The starting design was a 71-residue minibinder that laid one strand and two helices against a C-type lectin domain-containing protein from oysters (Ostreidae).

Starting design: SNSPHTIDINKGLFLKYAKEKAKGKKKIIEAHKKGEITKEEMEKKIEELFDKIYDKLMKENKELQEEEKKQ

Target: MTSGYRYCQRYEILHQNPRVRTWEDAYNECRRKGMSLLKVDNMAEDAFLRTFVDRENPGYNSDGWFIGGIYSNGRWTWSDGSPMIYQNFPGGNGFTSMAQEVTNYAFIMKRGYEWGYVSSLGTQRMGYICESTRC

Structure prediction before any mutation:
């Protein structure tokens, strides 16, 4: 037993799934497995995650990876409802004046590995990252 | 057609090594700021740091997965 870590507390990184075209698709795939989209708590986690997914990226047909960030009602939250304290959006805030009326969702951009966002009305060919919070 | 679609990583091990990388990266950046290494040497050392940590993480993650199957 290595260091007392439990296997069921894990991340799943999916670089490609042709049936996932929206954030909601990715959210539902994580939930189907009893998981949730990734919540990133701090800079060290984010920085390591960026370089890790870059190493594991097959290189094509993906603009990035969906994570559990939701913008609505003037703020970013994680899909579990908690406030998004740590953020890695370009310019430090991740919103536009026009985006406030439409839900937006976060993803790790393939280029530069800062976070981007897409509206609920758009589709993208993305990977996604699920995490398990319970066994 | 390609590499595996799904990569499973233990969360505790991932966070442990994220902290280890951050500590090592900070030391390398400090060495560059002090003029002890060039920018190019700094970038190479950071890449080498990640390579080493990645290998440790993947090895320990595989060992943890194999131990869980035996239980």

The binder's strand paired with a target strand through backbone hydrogen bonds, while its helices gathered around F48 and F52 on a target helix. All structures and binding effects here came from computation, not experiment. Each mutant was built on the baseline, the best design up to that point, and compared with it.

The first mutant was I7→N + N10→W. Binder I7 had paired with target I13 and touched F52, while binder N10 hydrogen-bonded to the target's R6 backbone. Predicted affinity fell far below the baseline. No reliable pose emerged, possibly because the mutations disturbed strand pairing.

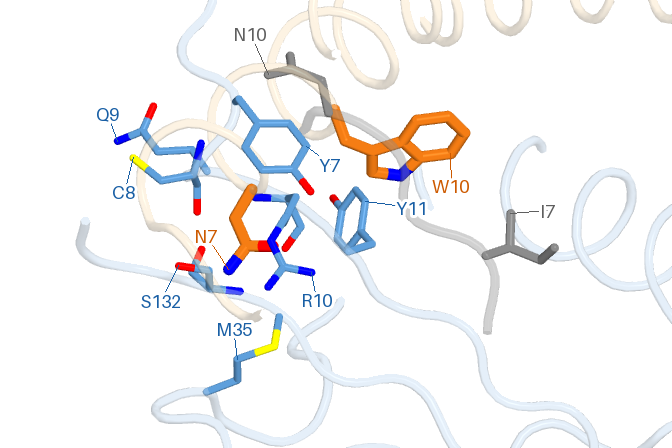
I7→N + N10→W overlaid on the baseline pose near target Y7, Q9, R10 and Y11, with old side chains gray, new ones orange and target residues blue. In every panel, a dashed line is a polar contact in that particular model; the discussion ignores those that don't recur across predictions.

In D8→E + I53→R, the aspartate had formed a salt bridge with target R10, close to E12, and the isoleucine had touched target F48. The modelled interaction was essentially undisturbed, and the baseline stayed. Binder E8 kept the bridge and added a hydrogen bond to target Y7, while R53 made no lasting contact, so a gain may have offset a loss.

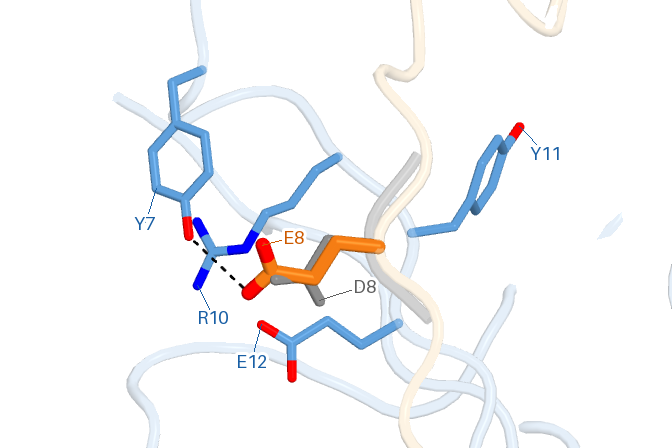
D8→E beside target Y7, R10 and E12.

N10→E + L64→V changed the residues contacting the target's R6 backbone and Y5, respectively. Modelling suggested that the binder lost affinity. Its placement was uncertain, leaving no contacts to explain why.

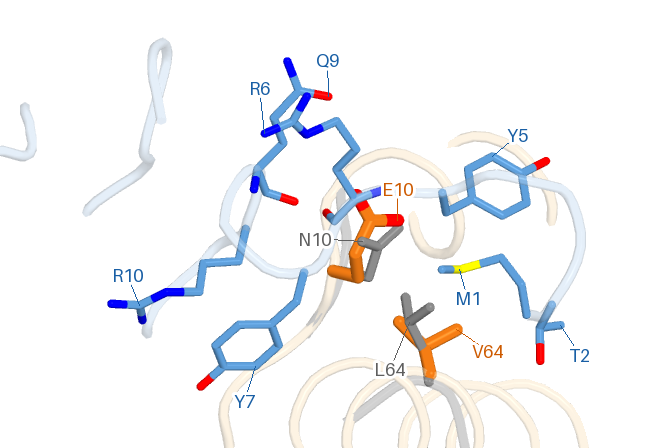
N10→E + L64→V overlaid on the baseline pose near target Y5, R6 and Y7.

I9→W + L57→I altered two neighbours of target F52; the first also paired with target Y11, and the second touched F48. Introducing them was predicted to lower binding sharply. The binder found no dependable pose, perhaps because tryptophan crowded the space around target F52.

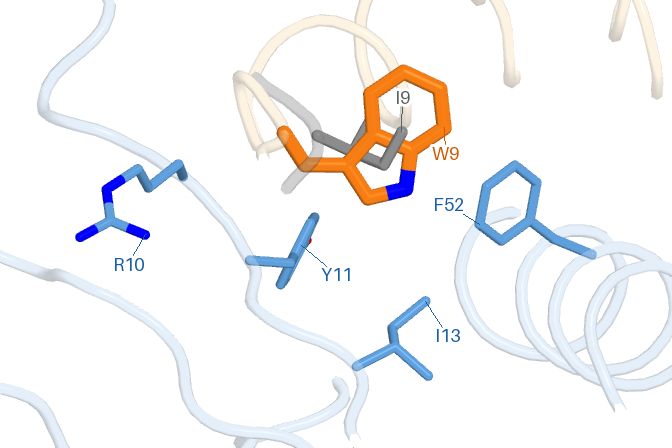
I9→W overlaid on the baseline pose near target Y11, I13 and F52.

L57→Y alone replaced the leucine lying against target F48 and F52. Computed affinity declined steeply, and no trustworthy pose remained. A larger ring with a polar hydroxyl probably fitted poorly in this hydrophobic space.

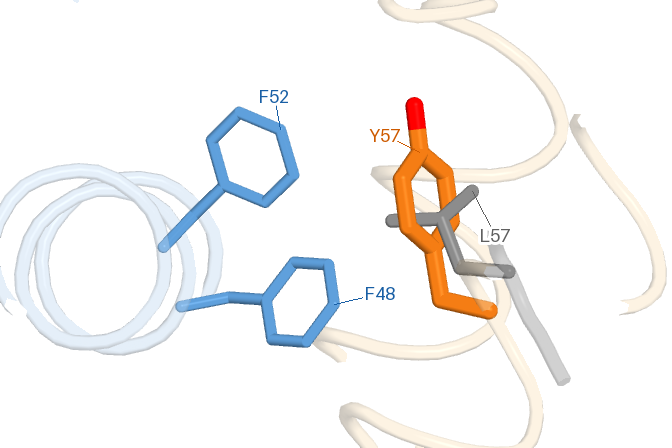
L57→Y beside target F48 and F52.

K21→Y replaced a first-helix lysine that rested on target F48. Due to this mutation, the predicted interaction was reinforced, and the mutant became the baseline. The tyrosine also met F48, and binder H5 gained packing against target H15. An aromatic ring plausibly covered the phenylalanine better than a flexible, charged chain.

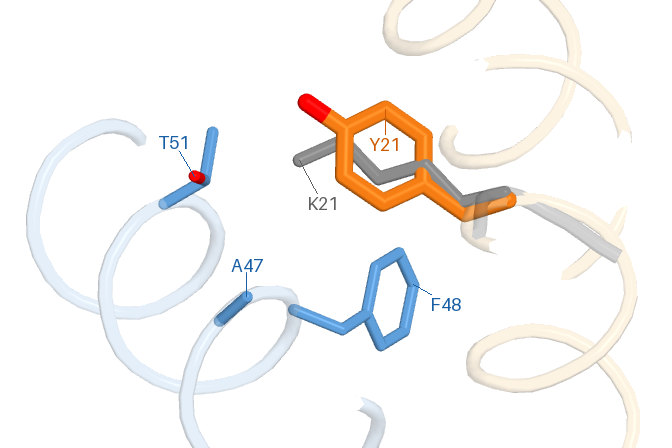
K21→Y beside target A47, F48 and T51.

In N10→Q + Q65→I, the asparagine had bonded to the target's R6 backbone, and the glutamine had only grazed target Y7. Modelling suggested a large loss of affinity. The pose was unresolved, but even one extra methylene at position 10 might have misaligned the hydrogen bond.

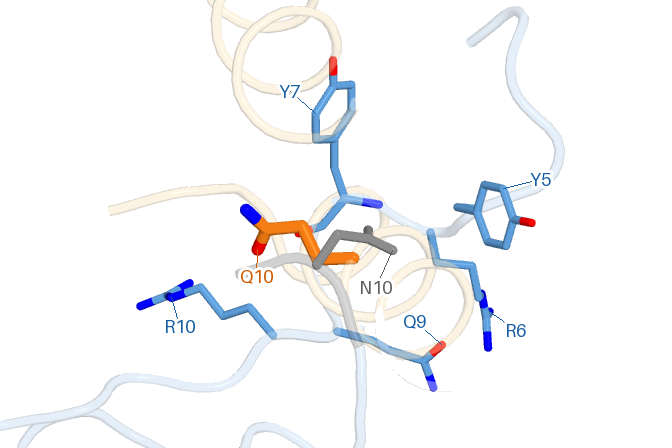
N10→Q overlaid on the baseline pose near target Y5, R6 and Y7.

H5→D + Y17→K changed a loop histidine that touched target H15 and bonded to its backbone, and a helical tyrosine lying on target F48. Introducing the pair raised predicted binding, and both were carried forward. The backbone bond and the F48 contact survived; binder I7 now reached target H15, while binder L13 left target Y5. These small shifts did not clearly explain the gain.

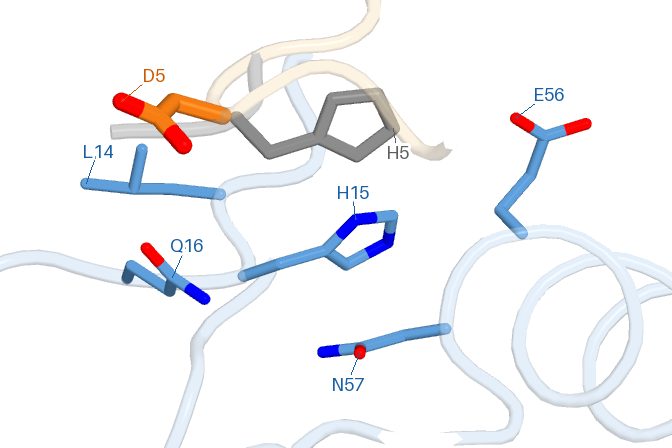
H5→D beside target L14, H15 and Q16.

S3→D + I9→Q replaced a loop serine with no regular partner and the strand isoleucine that met target Y11 and F52. Predicted affinity dropped far below the baseline, with no well-defined pose. Burying a polar amide against F52 was a plausible cause.

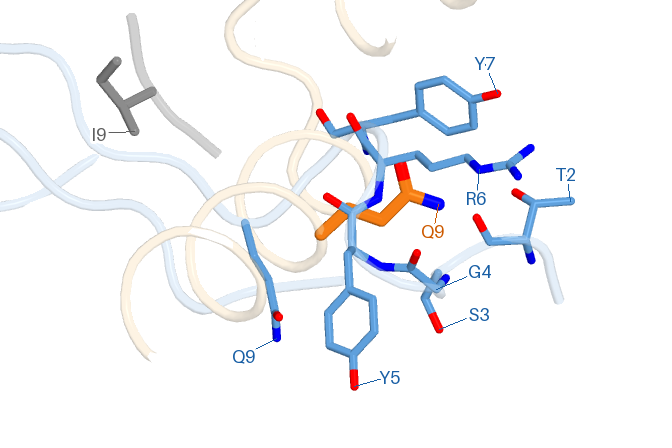
I9→Q overlaid on the baseline pose, with target Y5, R6, Y7 and Q9.

L15→V shortened a first-helix residue that leaned on target E45. With this mutation, the modelled interaction was undermined. Valine only brushed target Y11 and E45, although binder L13 regained target Y5. Shorter reach and valine's lower helix propensity may both have mattered.

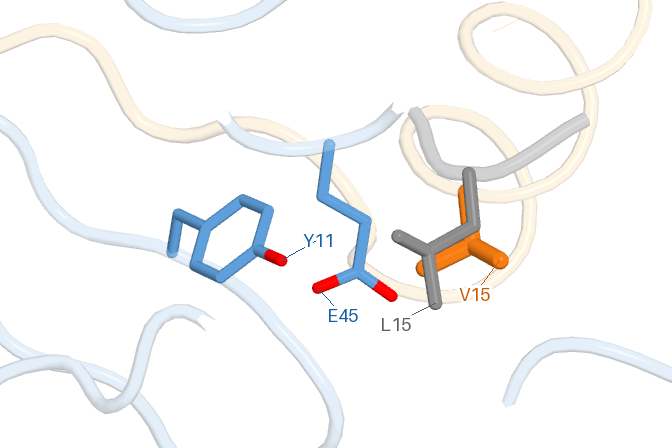
L15→V beside target Y11 and E45.

In N10→E + D51→L, the asparagine had been bonding to the target's Y5 backbone in this baseline, and the aspartate had formed a salt bridge with target R55. The binder was predicted to lose affinity. The glutamate lay against target R6 and Y7, and the leucine scarcely reached R55, suggesting that packing could not replace the lost polar links.

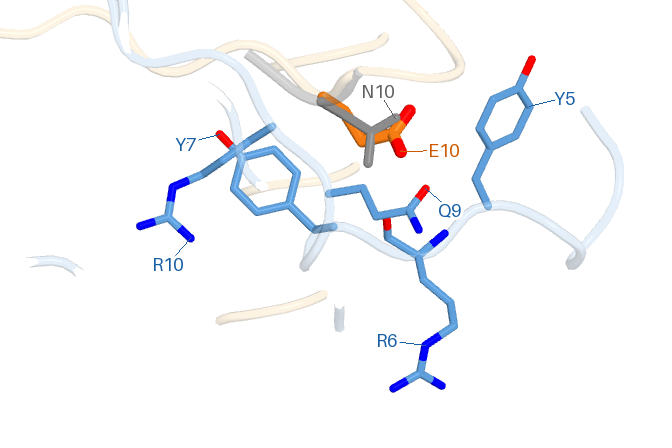
N10→E beside target Y5, R6 and Y7.

F14→E + M58→L changed a phenylalanine nestled among target Y11, F48, L49 and F52, and a methionine touching that same F52. Introducing them greatly lowered computed binding and left no credible pose. A carboxylate in so hydrophobic a pocket would likely pay heavily for shedding its water.

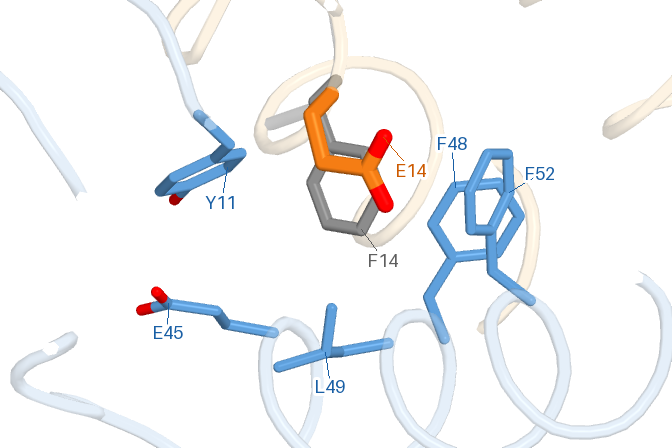
F14→E overlaid on the baseline pose among target Y11, F48, L49 and F52.

F50→Q + Y54→S replaced two second-helix rings. The first had covered target F48, T51, F52 and R55; the second had touched target F52 and R55 and hydrogen-bonded to E56. Expected affinity declined sharply. Glutamine retained only T51 and serine only R55, so the cost probably came from uncovering the target helix.

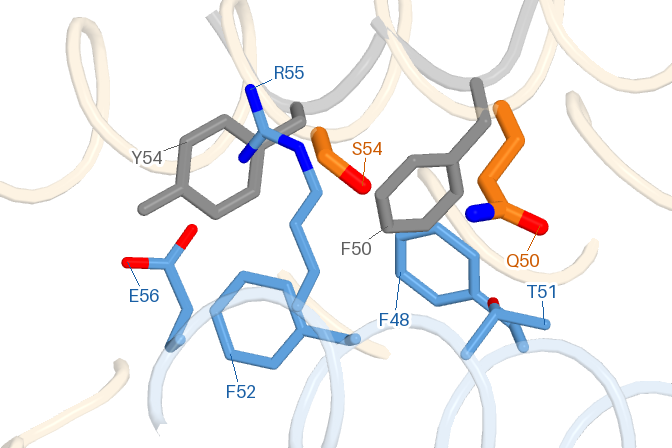
F50→Q + Y54→S beside target F48, T51, F52, R55 and E56.

In T6→E + F50→R, the strand threonine had rested on target E12 and L14, and the phenylalanine had spanned the target helix from F48 to R55. The predicted interaction was severely undermined, and the binder could not be placed reliably. Repulsion from target E12, lost aromatic packing, or both could have been responsible.

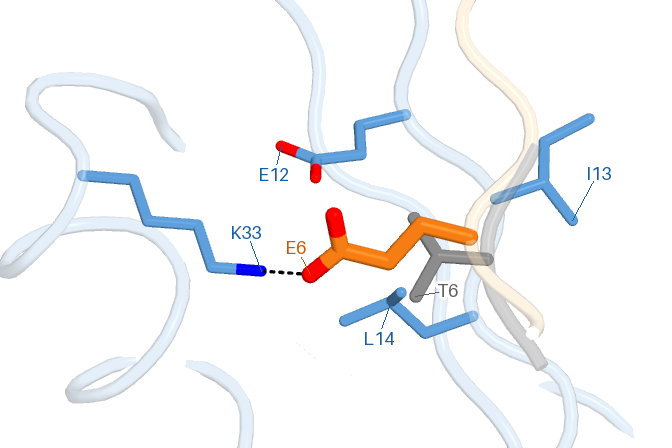
T6→E beside target E12, L14 and K33.

F50→L + E68→I changed that same phenylalanine and a second-helix glutamate lying against target R6 and Y7. Modelling suggested that the binder lost much affinity. Leucine kept target F48, T51 and R55 but missed F52, and isoleucine had no stable partner. Hydrophobicity alone may not have sufficed at position 50, though the two effects were not separated.

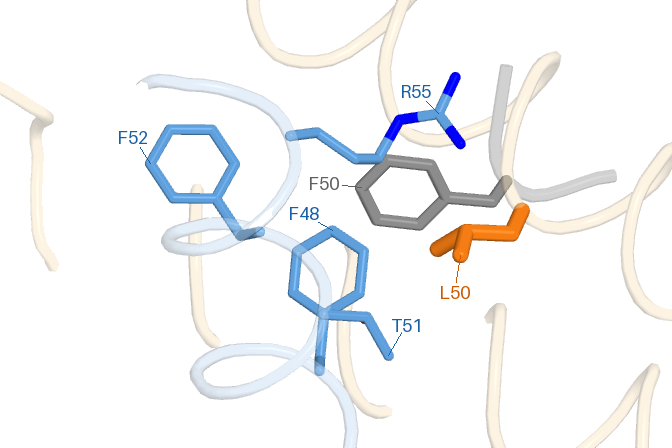
F50→L beside target F48, T51, F52 and R55.

F14→Y + L57→N altered two residues that both pressed against target F48 and F52. Introducing them was predicted to lower binding drastically. No convincing pose formed, consistent with this patch tolerating polar groups poorly.

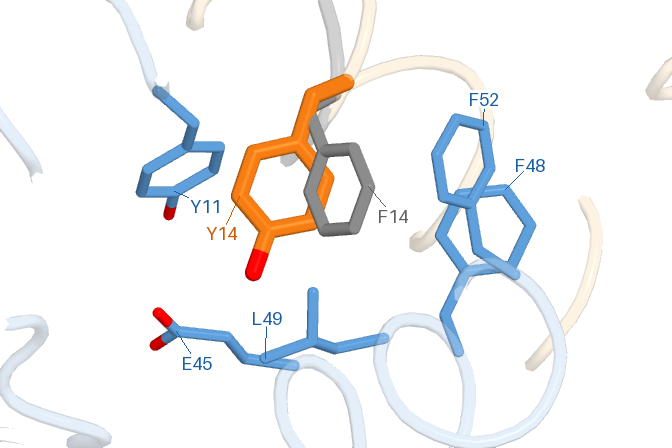
F14→Y overlaid on the baseline pose among target Y11, F48, L49 and F52.

I9→E alone replaced the isoleucine that paired with target Y11 and touched F52. Computed affinity fell steeply, and the pose was indeterminate. Together with the tryptophan and glutamine mutants, this suggested a need for a modestly sized hydrophobic side chain.

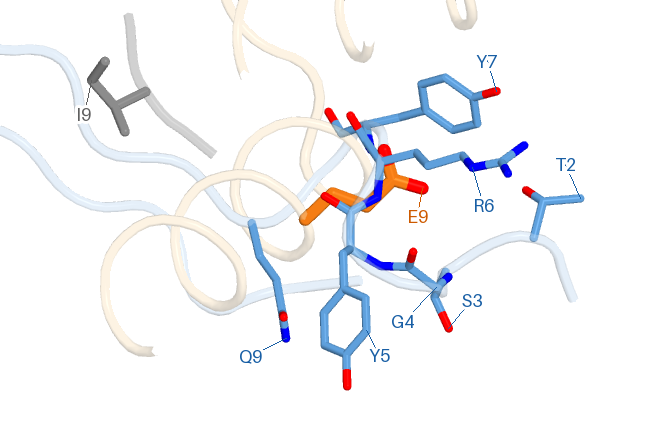
I9→E overlaid on the baseline pose, with target Y5, R6, Y7 and Q9.

In D8→T + E36→K, the aspartate had bridged to target R10, while the loop glutamate had no persistent target contact. Due to the pair, the modelled interaction was reinforced, giving a new baseline. Threonine nestled against target Y7, R10 and E12, and lysine stayed unengaged. Threonine suits strands and avoids a like charge near E12, which may have outweighed the lost bridge, although the charge reversal at binder position 36 could also have contributed.

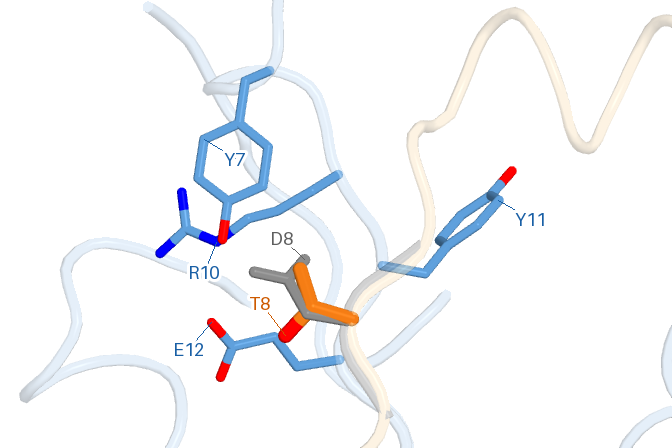
D8→T beside target Y7, R10 and E12.

The best design overall carried H5→D + D8→T + Y17→K + K21→Y + E36→K. It was predicted to bind far better than the start, with a confidently modelled interface.

Final design: SNSPDTITINKGLFLKKAKEYAKGKKKIIEAHKKGKITKEEMEKKIEELFDKIYDKLMKENKELQEEEKKQ

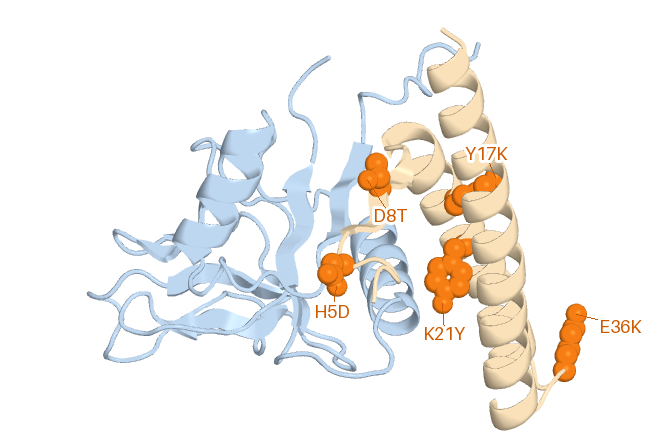
The final complex, with the target pale blue, the binder pale orange and side chains that differ from the start as orange spheres.

The predictions favored a binder that paired its backbone with the target through positions 5, 7, 9 and 11 and enclosed target F48 and F52 in closely fitting, mostly hydrophobic side chains. On the binder, that meant aliphatic I9 and L57, aromatic F14, F50 and Y54, and tyrosine over lysine at 21. Around this core, they favored leucine over valine at 15 and, on evidence from paired mutations only, threonine at 8, aspartate at 5 with lysine at 17, asparagine at 10 for its hydrogen bond, and aspartate at 51 facing target R55. They argued against charge, added polarity or extra bulk at binder positions 9, 14 and 57, and against giving up the rings at 50 and 54.